# Mutating a minibinder against a MaoC-like protein

The target was a MaoC-like domain-containing protein from Kurthia.

Target sequence: MEWLITRQKVQAFSALSGDDNALHHDATFAQQLGFEQPIAHGMLLMALAEGAWQQHYKVCPTTMRCQFVYPVPIPSVITVRLTKKEIHAYNAEQLVLHVVFEEE

Starting binder sequence: MEFPTITIEIRREPDPDRPGHARYTFFDEDGEELAEPVSIPVDASDLEKAKAFRRAIREAFRKLGGVAAAYI

Backbone model:
């Protein structure tokens, strides 16, 4: 499974959420903080993880424990691996998000 | 630059006061409540859920400052 983190998707989330922090769209600002590119919102990744779980298992989780490990540059293709009760999301070989789920 | 690992626990349950909604509660690494619970339609899109999640916890992360506050 893959997540396509596109400029368009991030821009839509910024507009919808009202979170237009320059980190998510301004390369110069991102570079001042030590990133080569703008980065995706953590909350967007968390919602994608819940959606991926629901799509795969056809049930909603009762608990998600999300660890945001490394920033996701825009654009990126994120490889998502579901194993038992966990999601591991990677940008290439770099782990960016780890989620542990519980179900009823 | 060093990226801090950020941990958020989210608990989901059917909203007893709003049929067709799920209620989400947010906790930090230590199990302390980060924000007021939010009620979201069960058929909300991923973007709509992300908006609601961000609105719920943005104040809690305001105090972190720097990359963590901007990232979330």
């Amino acid at each position: 499974m893959e997540w396509l983190i596109t400029r368009q998707k991030v821009q839509a989330f910024s507009a919808l959420s009202g979170d237009d922090n320059a980190l998510h769209h301004d390369a110069t600002f991102a570079q001042q903080l030590g990133f080569e590119q703008p980065i995706a919102h953590g909350m967007l990744l968390m919602a994608l993880a819940e959606g991926a779980w629901q799509q795969h298992y056809k049930v909603c989780p009762t608990t998600m424990r999300c660890q945001f490990v490394y920033p996701v540059p825009i654009p990126s293709v994120i490889t998502v691996r579901l194993t038992k009760k966990e999601i591991h999301a990677y940008n290439a070989e770099q782990l960016v998000l780890h989620v542990v789920f519980e179900e009823e | 630059m060093e990226f801090p690992t950020i941990t958020i626990e989210i608990r989901r349950e059917p909203d007893p006061d709003r049929p067709g909604h799920a209620r989400y509660t947010f906790f930090d690494e230590d199990g302390e409540e980060l924000a007021e619970p939010v009620s979201i339609p069960v058929d909300a899109s991923d973007l709509e859920k992300a908006k609601a999640f961000r609105r719920a916890i943005r104040e809690a992360f305001r105090k972190l400052g720097g990359v963590a506050a901007a990232y979330i």

All structures and binding effects described here were predicted by computation, and none was measured.

## The binder's first helix and first strand

Round 1 introduced Met1Arg, Leu47Glu, Ala50Gly and Arg54Thr into the binder. On this prediction, they would make binding about the same, so the starting design stayed. In the first helix, Leu47 and Ala50 had rested against the target's Phe13, which their replacements only grazed. Thr54 gave up a salt bridge to the target's Asp19, but kept touching Met43 and reached Ser17. Position 1 remained peripheral. The contacts did not explain why these losses cost so little.

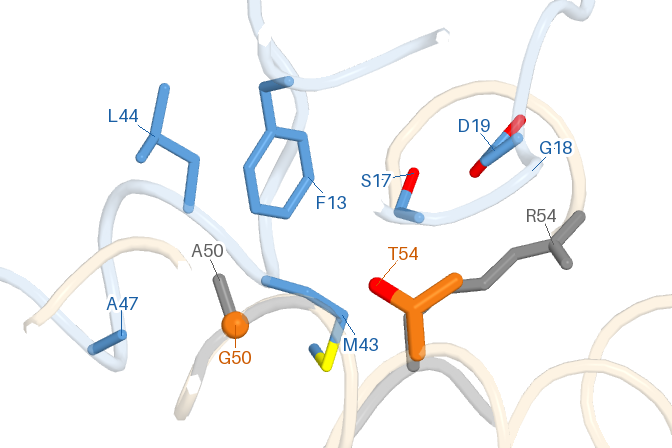
Arg54Thr and Ala50Gly near the target's Phe13, Ser17, Asp19 and Met43, with old side chains in gray, new ones in orange and target residues in blue. Each close-up shows one of several predicted models, with close polar atoms joined by dashes; only those that persist from model to model count as bonds in the text.

Following Thr5Lys, Ile8Phe, Glu9Asp and Phe53Met in round 2, the binder was predicted to bind about as strongly as before, and the mutations were dropped. In the first strand, Phe8 preserved the backbone hydrogen bond to the target's Cys66, an interaction that needs no particular side chain. Asp9 lay against the target's Arg65 instead of Thr63, while Lys5 made little contact. Met53 traded the target's Ala47 for Met43, plausibly an even exchange between nonpolar surfaces.

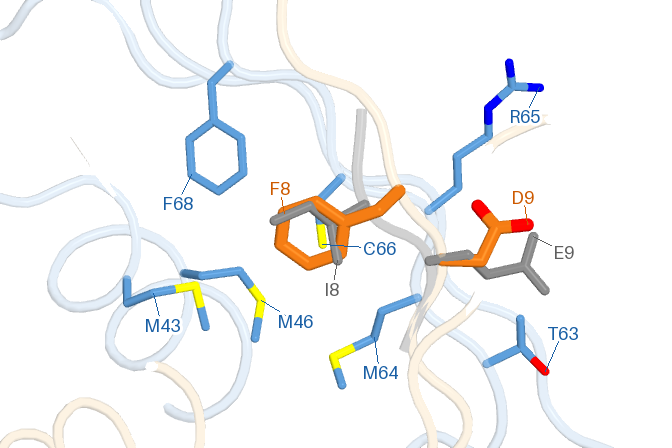
Ile8Phe and Glu9Asp beside the target's Thr63, Arg65, Cys66 and Phe68.

For Ile10Val and Phe53Tyr in round 3, computed binding was higher, and this became the best design so far. Val10 retained the strand's contacts with the target's Met46 and Met64. Tyr53 still touched the target's Met46 and Ala47, added Met43 and Met64, and formed a hydrogen bond to Glu50. A ring tipped with a hydroxyl suits a nonpolar patch bordered by an acid. The smaller valine may have made room for it, though neither mutation was tested alone.

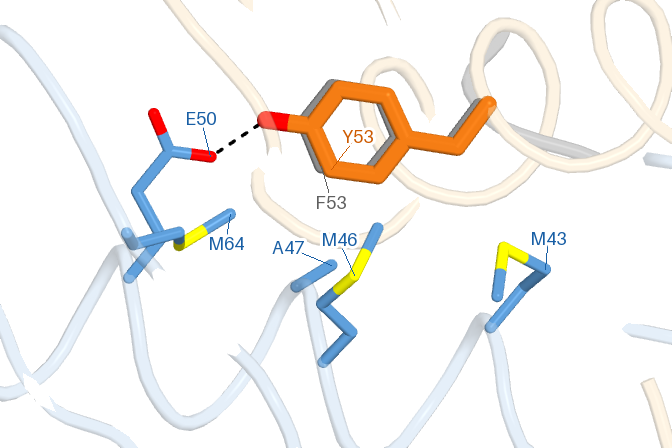
Phe53Tyr among the target's Met43, Met46, Ala47, Glu50 and Met64.

## The chain ends and their neighbors

Round 4 tried Gly20Asn and Tyr71Ile. Between the best design so far and this variant, the prediction favored neither, so nothing was carried forward. Loop position 20 had no lasting target contact either way. In the second helix, Ile71 kept the backbone hydrogen bond to the target's Gly42 and the contact with Ile39, while exchanging Phe68 for Pro71. A branched aliphatic side chain apparently could stand in for the ring.

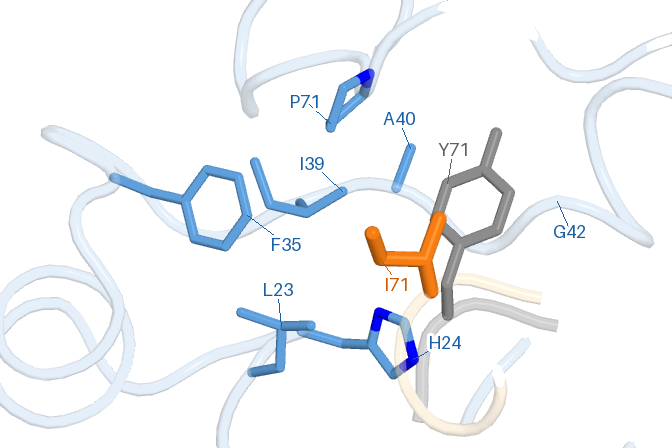
Tyr71Ile near the target's Ile39, Gly42 and Pro71.

Introducing Phe3Arg, Arg54Glu and Ile72Val in round 5 was predicted to lower binding, and they were discarded. Arg3, in the N-terminal loop, found the backbone of the target's Gly34 but left Val69 and Tyr70. Glu54 replaced the salt bridge to the target's Asp19 with a like-charge pairing. Terminal Val72 bonded to the target's His24, losing Phe68 and the backbone link to Met43. Any of these changes could have contributed.

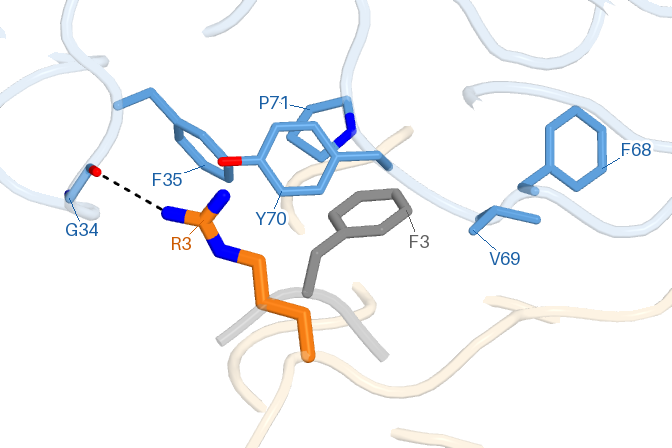
Phe3Arg beside the target's Gly34, Phe35, Val69, Tyr70 and Pro71.

Round 6 brought Phe3Leu and Ile6Phe. In the model, these left binding much the same, and they were not kept. Where Phe3 had covered the target's Phe35, Val69, Tyr70 and Pro71, Leu3 held only Pro71. Phe6, like isoleucine, lay against the target's Phe68 and bonded to its backbone. Both replacements were hydrophobic, which may explain why they were tolerated.

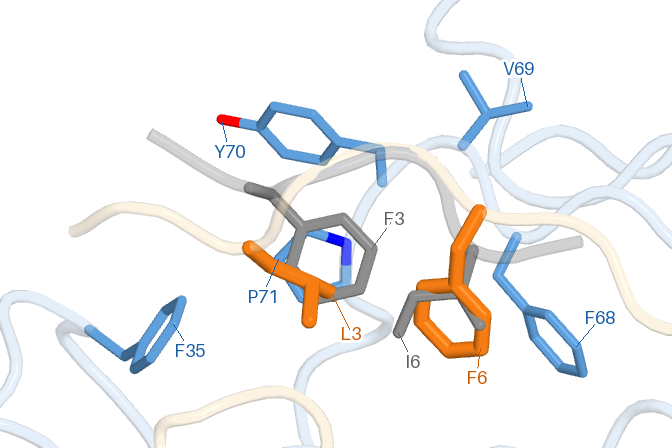
Phe3Leu and Ile6Phe near the target's Phe68 and Pro71.

With Phe3Lys, Ile6Leu and Ala70Ser in round 7, the binder was expected to bind more weakly, and the variant was set aside. Lys3 retained only the target's Tyr70, whereas Leu6 preserved the strand's contacts. Ser70 lost alanine's fit against the target's Leu23 and its backbone hydrogen bond to His24. Placing polar side chains on nonpolar surfaces may have loosened both ends of the binder.

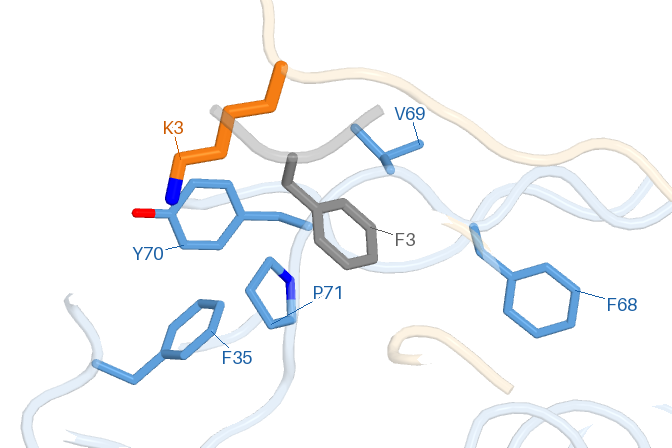
Phe3Lys beside the target's Phe35, Val69, Tyr70 and Pro71.

For round 8's Leu47Ala, Lys51Leu and Tyr71Phe, predicted binding was lower, so these were dropped too. Ala47 touched the target's Leu16 instead of Phe13. Leu51 lost lysine's hydrogen bond to the backbone of the target's Leu16, along with its contact with Ser17. Phe71 stayed against the target's Phe68 but no longer reached Ile39. The cost may have been spread across both binder helices.

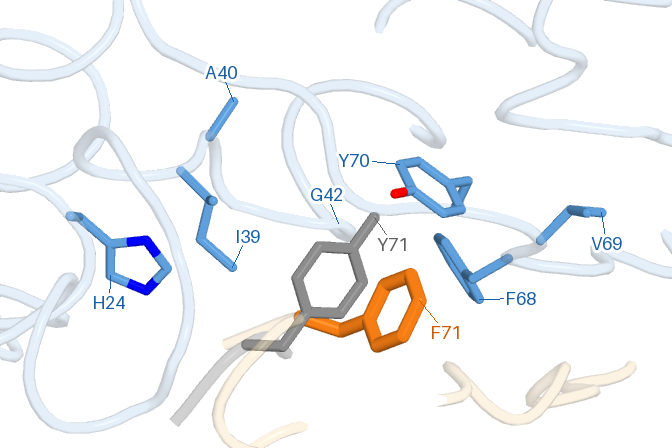
Tyr71Phe near the target's Ile39, Gly42 and Phe68.

Round 9 tested Phe3Met and Val67Tyr. Neither this variant nor the best design so far was clearly the better predicted binder, so the round 3 design remained. Met3 held the target's Phe35 and Pro71 while releasing Val69 and Tyr70. In the second helix, Tyr67 met the target's Phe35 just as valine had, so its larger ring found no new partner.

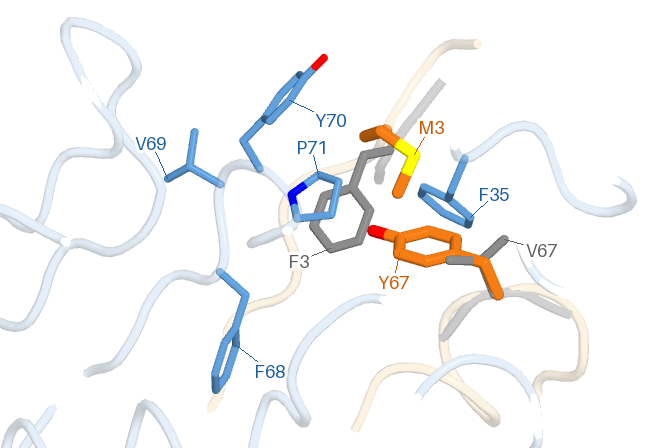
Phe3Met and Val67Tyr around the target's Phe35 and Pro71.

Introducing Ile6Glu and Glu48Pro in round 10 lowered computed binding, and neither was retained. Glu6 kept the backbone hydrogen bond to the target's Phe68 but no longer nestled against its ring, a poor partner for a carboxylate. Position 48 only brushed the target's Leu16 before and after, although proline could have strained the binder's helix.

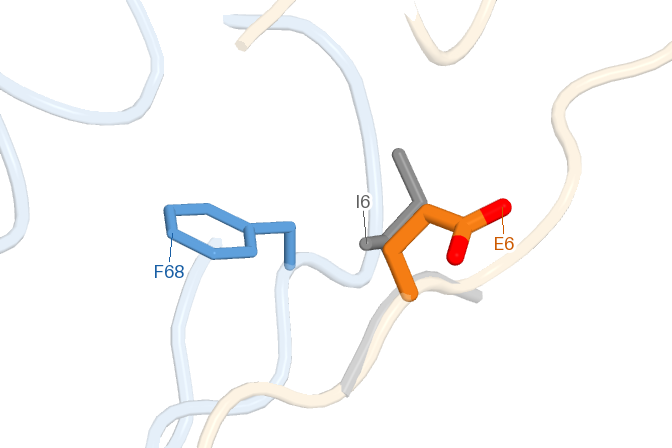
Ile6Glu beside the target's Phe68.

## The target's charged residues and strand edge

Round 11 combined Lys49Arg and Arg54His. On this prediction, binding would be little different, so the design did not change. Arg49 maintained the salt bridge to the target's Glu50, while trading a hydrogen bond to Gln54 for one to the backbone of Ala47. His54 hydrogen-bonded to the target's Asp19 in place of the salt bridge, and also touched Phe13 and Ser17. These polar exchanges seemed roughly to balance.

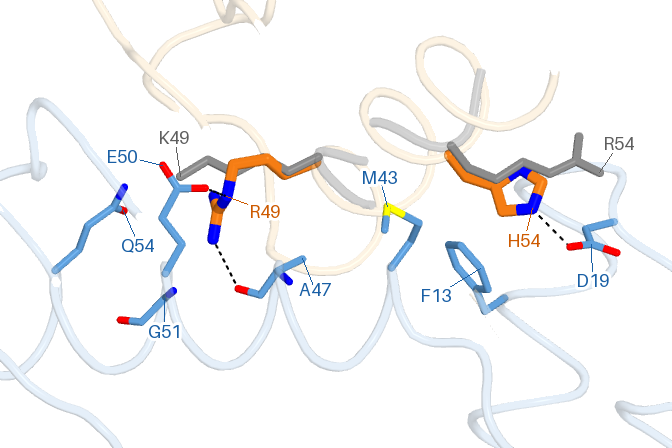
Arg54His and Lys49Arg near the target's Phe13, Asp19, Ala47 and Glu50.

Following Glu9Asn, Lys49Arg and Tyr71Ile in round 12, the binder was predicted to bind more strongly, and all three were carried forward. Asn9 gave up glutamate's salt bridge to the target's Arg65 and contact with Thr63. Arg49 behaved as in round 11, and Ile71 held the target's Ile39 and Gly42. Meanwhile, the binder's Arg12 gained a salt bridge to the target's Glu50 and a contact with Pro61. Arg49 and Ile71 had each appeared in neutral variants, so the gain could have come from Asn9 or from the combination.

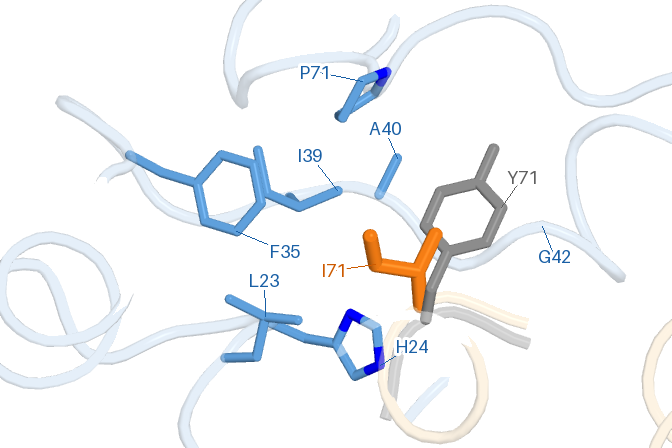
Tyr71Ile among the target's Leu23, Ile39, Gly42 and Pro71.

For Ile6Tyr and Asn9Glu in round 13, modelled binding was far lower, and the round 12 design stayed. Tyr6 preserved the contacts with the target's Phe68, and Glu9 restored those with Thr63 and Arg65. The binder's Arg12 slipped off the target's Pro61, but the contacts did not account for so large a drop. Regaining a salt bridge was evidently no guarantee of a better prediction.

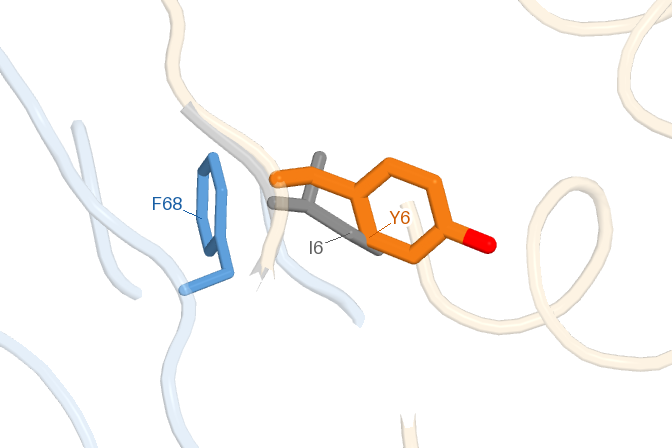
Ile6Tyr beside the target's Phe68.

Round 14 made Ile6Leu, Arg12Glu, Arg49Pro and Ile71Trp. The best design so far was by a wide margin the better predicted binder, and it was retained. Both salt bridges to the target's Glu50 vanished: Glu12 put a negative charge beside it, and Pro49, which could also disrupt the helix, lost steady contact altogether. Trp71 spread across the target's Ile39, Phe68, Tyr70 and Pro71 but lost the backbone bond to Gly42. Leu6 changed no contacts. The damage around the target's Glu50 was a likely contributor.

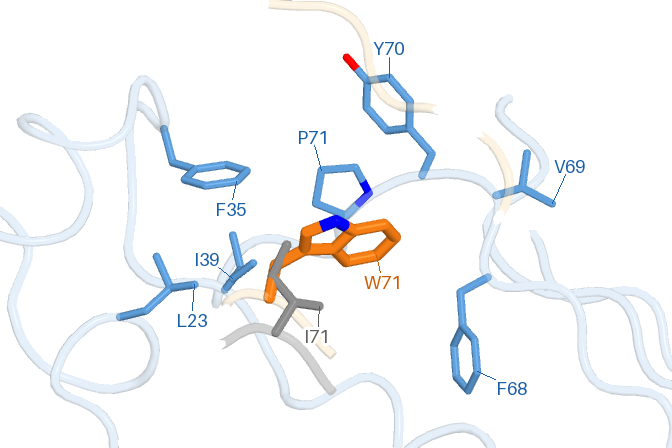
Ile71Trp among the target's Ile39, Phe68, Tyr70 and Pro71.

## The target's loops and helical face

Introducing Pro4Trp and Ile6Phe in round 15 was expected to lower binding, and both were left behind. Pro4 had hardly met the target, whereas Trp4 reached its Phe35 and Pro71. However, the binder's Phe3 lost that same proline, suggesting that the tryptophan displaced a neighbor. Phe6 kept the usual contacts with the target's Phe68 and had been tolerated in round 6, which cast some suspicion on Trp4.

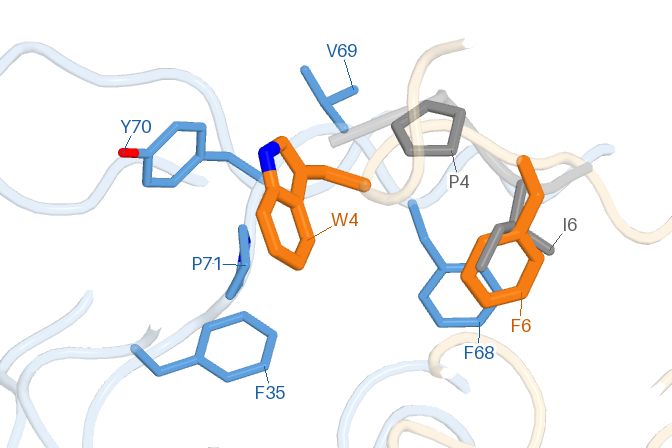
Ile6Phe and Pro4Trp near the target's Phe35, Phe68 and Pro71.

Round 16 tried Val10Ile, Arg54Lys and Ile71Leu. By the computation, these would make binding weaker, so they were not adopted. Ile10 and Lys54 reproduced their predecessors' contacts, and Leu71 added the target's Leu23 and Pro71. Elsewhere, the binder's Arg12 lost the target's Glu50 and Pro61, and the binder's Lys51 lost its hydrogen bond to the target's Leu16. These conservative swaps may have shifted the fit enough to disturb other positions.

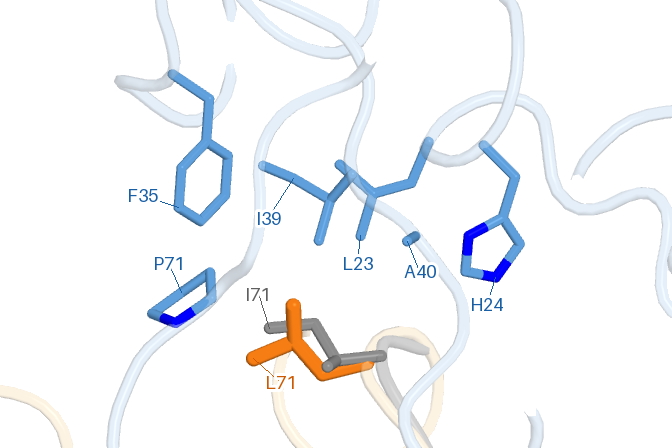
Ile71Leu near the target's Leu23, Ile39 and Pro71.

With Met1Arg, Leu47Glu, Arg54Thr and Lys63Arg in round 17, the binder was predicted to bind more strongly, making this the best design so far. Arg1 left the target's Phe35, Glu47 loosened the contact with Phe13, and Thr54 exchanged Asp19 and Met43 for Ser17. Position 63 stayed clear of the target. The binder's Thr5 and Asp46 newly touched the target's Val69 and Ala47, respectively, but the contacts offered no clear explanation. Round 1 had included the first three mutations without benefit, on a different background and with Ala50Gly instead of Lys63Arg.

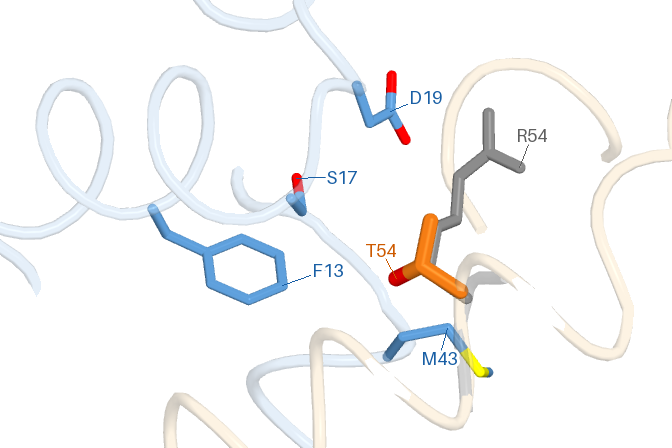
Arg54Thr near the target's Phe13, Ser17, Asp19 and Met43.

For Thr54Glu and Ile71Ser in round 18, computed binding was lower, and the variant was dropped. Glu54 gained a hydrogen bond to the target's Ser17 but, as in round 5, brought its charge close to Asp19. Ser71 retained the target's Ile39 and Gly42 while losing Pro71, and the binder's Ala70 lost its bond to the target's His24. Repulsion and reduced nonpolar contact were both plausible causes.

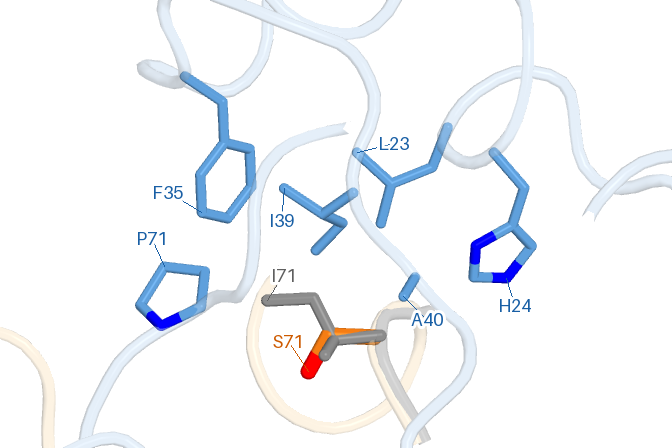
Ile71Ser beside the target's His24, Ile39 and Pro71.

Round 19 tested Asn9Arg and Glu47Ala. The better predicted binder was the best design so far, which stayed in place. Arg9 pressed against the target's Arg65, bringing positive charges together, and the binder's Arg12 again lost the target's Pro61. Ala47, like glutamate, only skimmed the target's Phe13 and Leu16. Repulsion at position 9 was the more visible explanation, though it was not isolated.

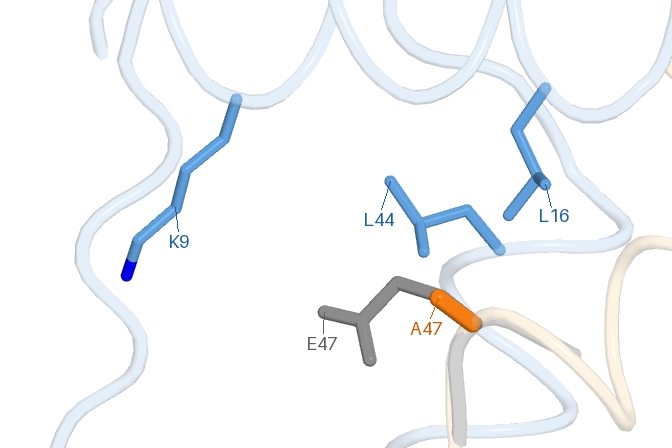
Glu47Ala near the target's Lys9, Leu16 and Leu44.

## The whole interface

The round 17 design was the best overall, with a confidently modelled interface and far better predicted binding than the start. It carried Met1Arg, Glu9Asn, Ile10Val, Leu47Glu, Lys49Arg, Phe53Tyr, Arg54Thr, Lys63Arg and Tyr71Ile.

Final binder sequence: REFPTITINVRREPDPDRPGHARYTFFDEDGEELAEPVSIPVDASDEERAKAYTRAIREAFRRLGGVAAAII

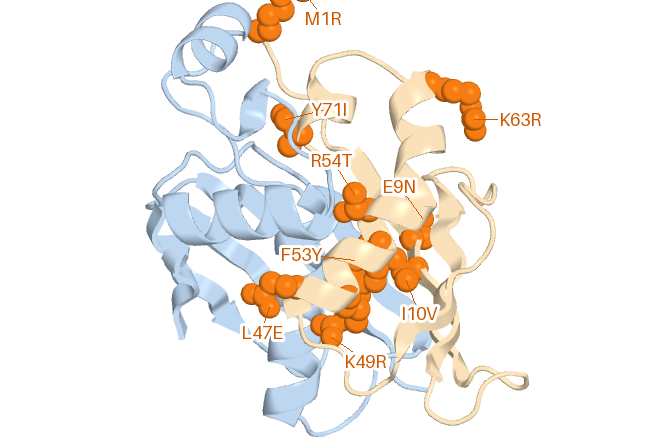
The final complex, with the target in pale blue, the binder in pale orange and side chains that differ from the start as orange spheres.

Because mutations always came in groups, preferences at single positions remained inferences. The predictions favored a binder strand whose residues 6, 8, 10 and 12 paired through their backbones with the target's Phe68, Cys66, Met64 and Thr62. Isoleucine at 6 and 8 and valine at 10 supplied nonpolar cover, and no replacement for Ile6 appeared in an improved design. Neutral asparagine was favored at 9, near the target's Arg65.

On the target's helical face, the predictions favored surrounding Glu50 with positive charges and hydrogen-bond donors: the binder's Arg12, Arg49, Tyr24 and Tyr53. That last ring also covered the target's Met43, Met46 and Ala47. The binder's Ala50 sat against the target's Phe13, while threonine sufficed at 54, where a salt bridge to the target's Asp19 appeared dispensable.

At the chain ends, the predictions favored a hydrophobic side chain at 3, over the target's Pro71, and Ala70, Ile71 and Ile72 anchored through their backbones to the target's His24, Gly42 and Met43. They disfavored variants with an acid facing the target's Asp19 or Glu50, a positive charge facing its Arg65, charged residues at binder positions 3 or 6, proline at 48 or 49, or tryptophan at 4 or 71.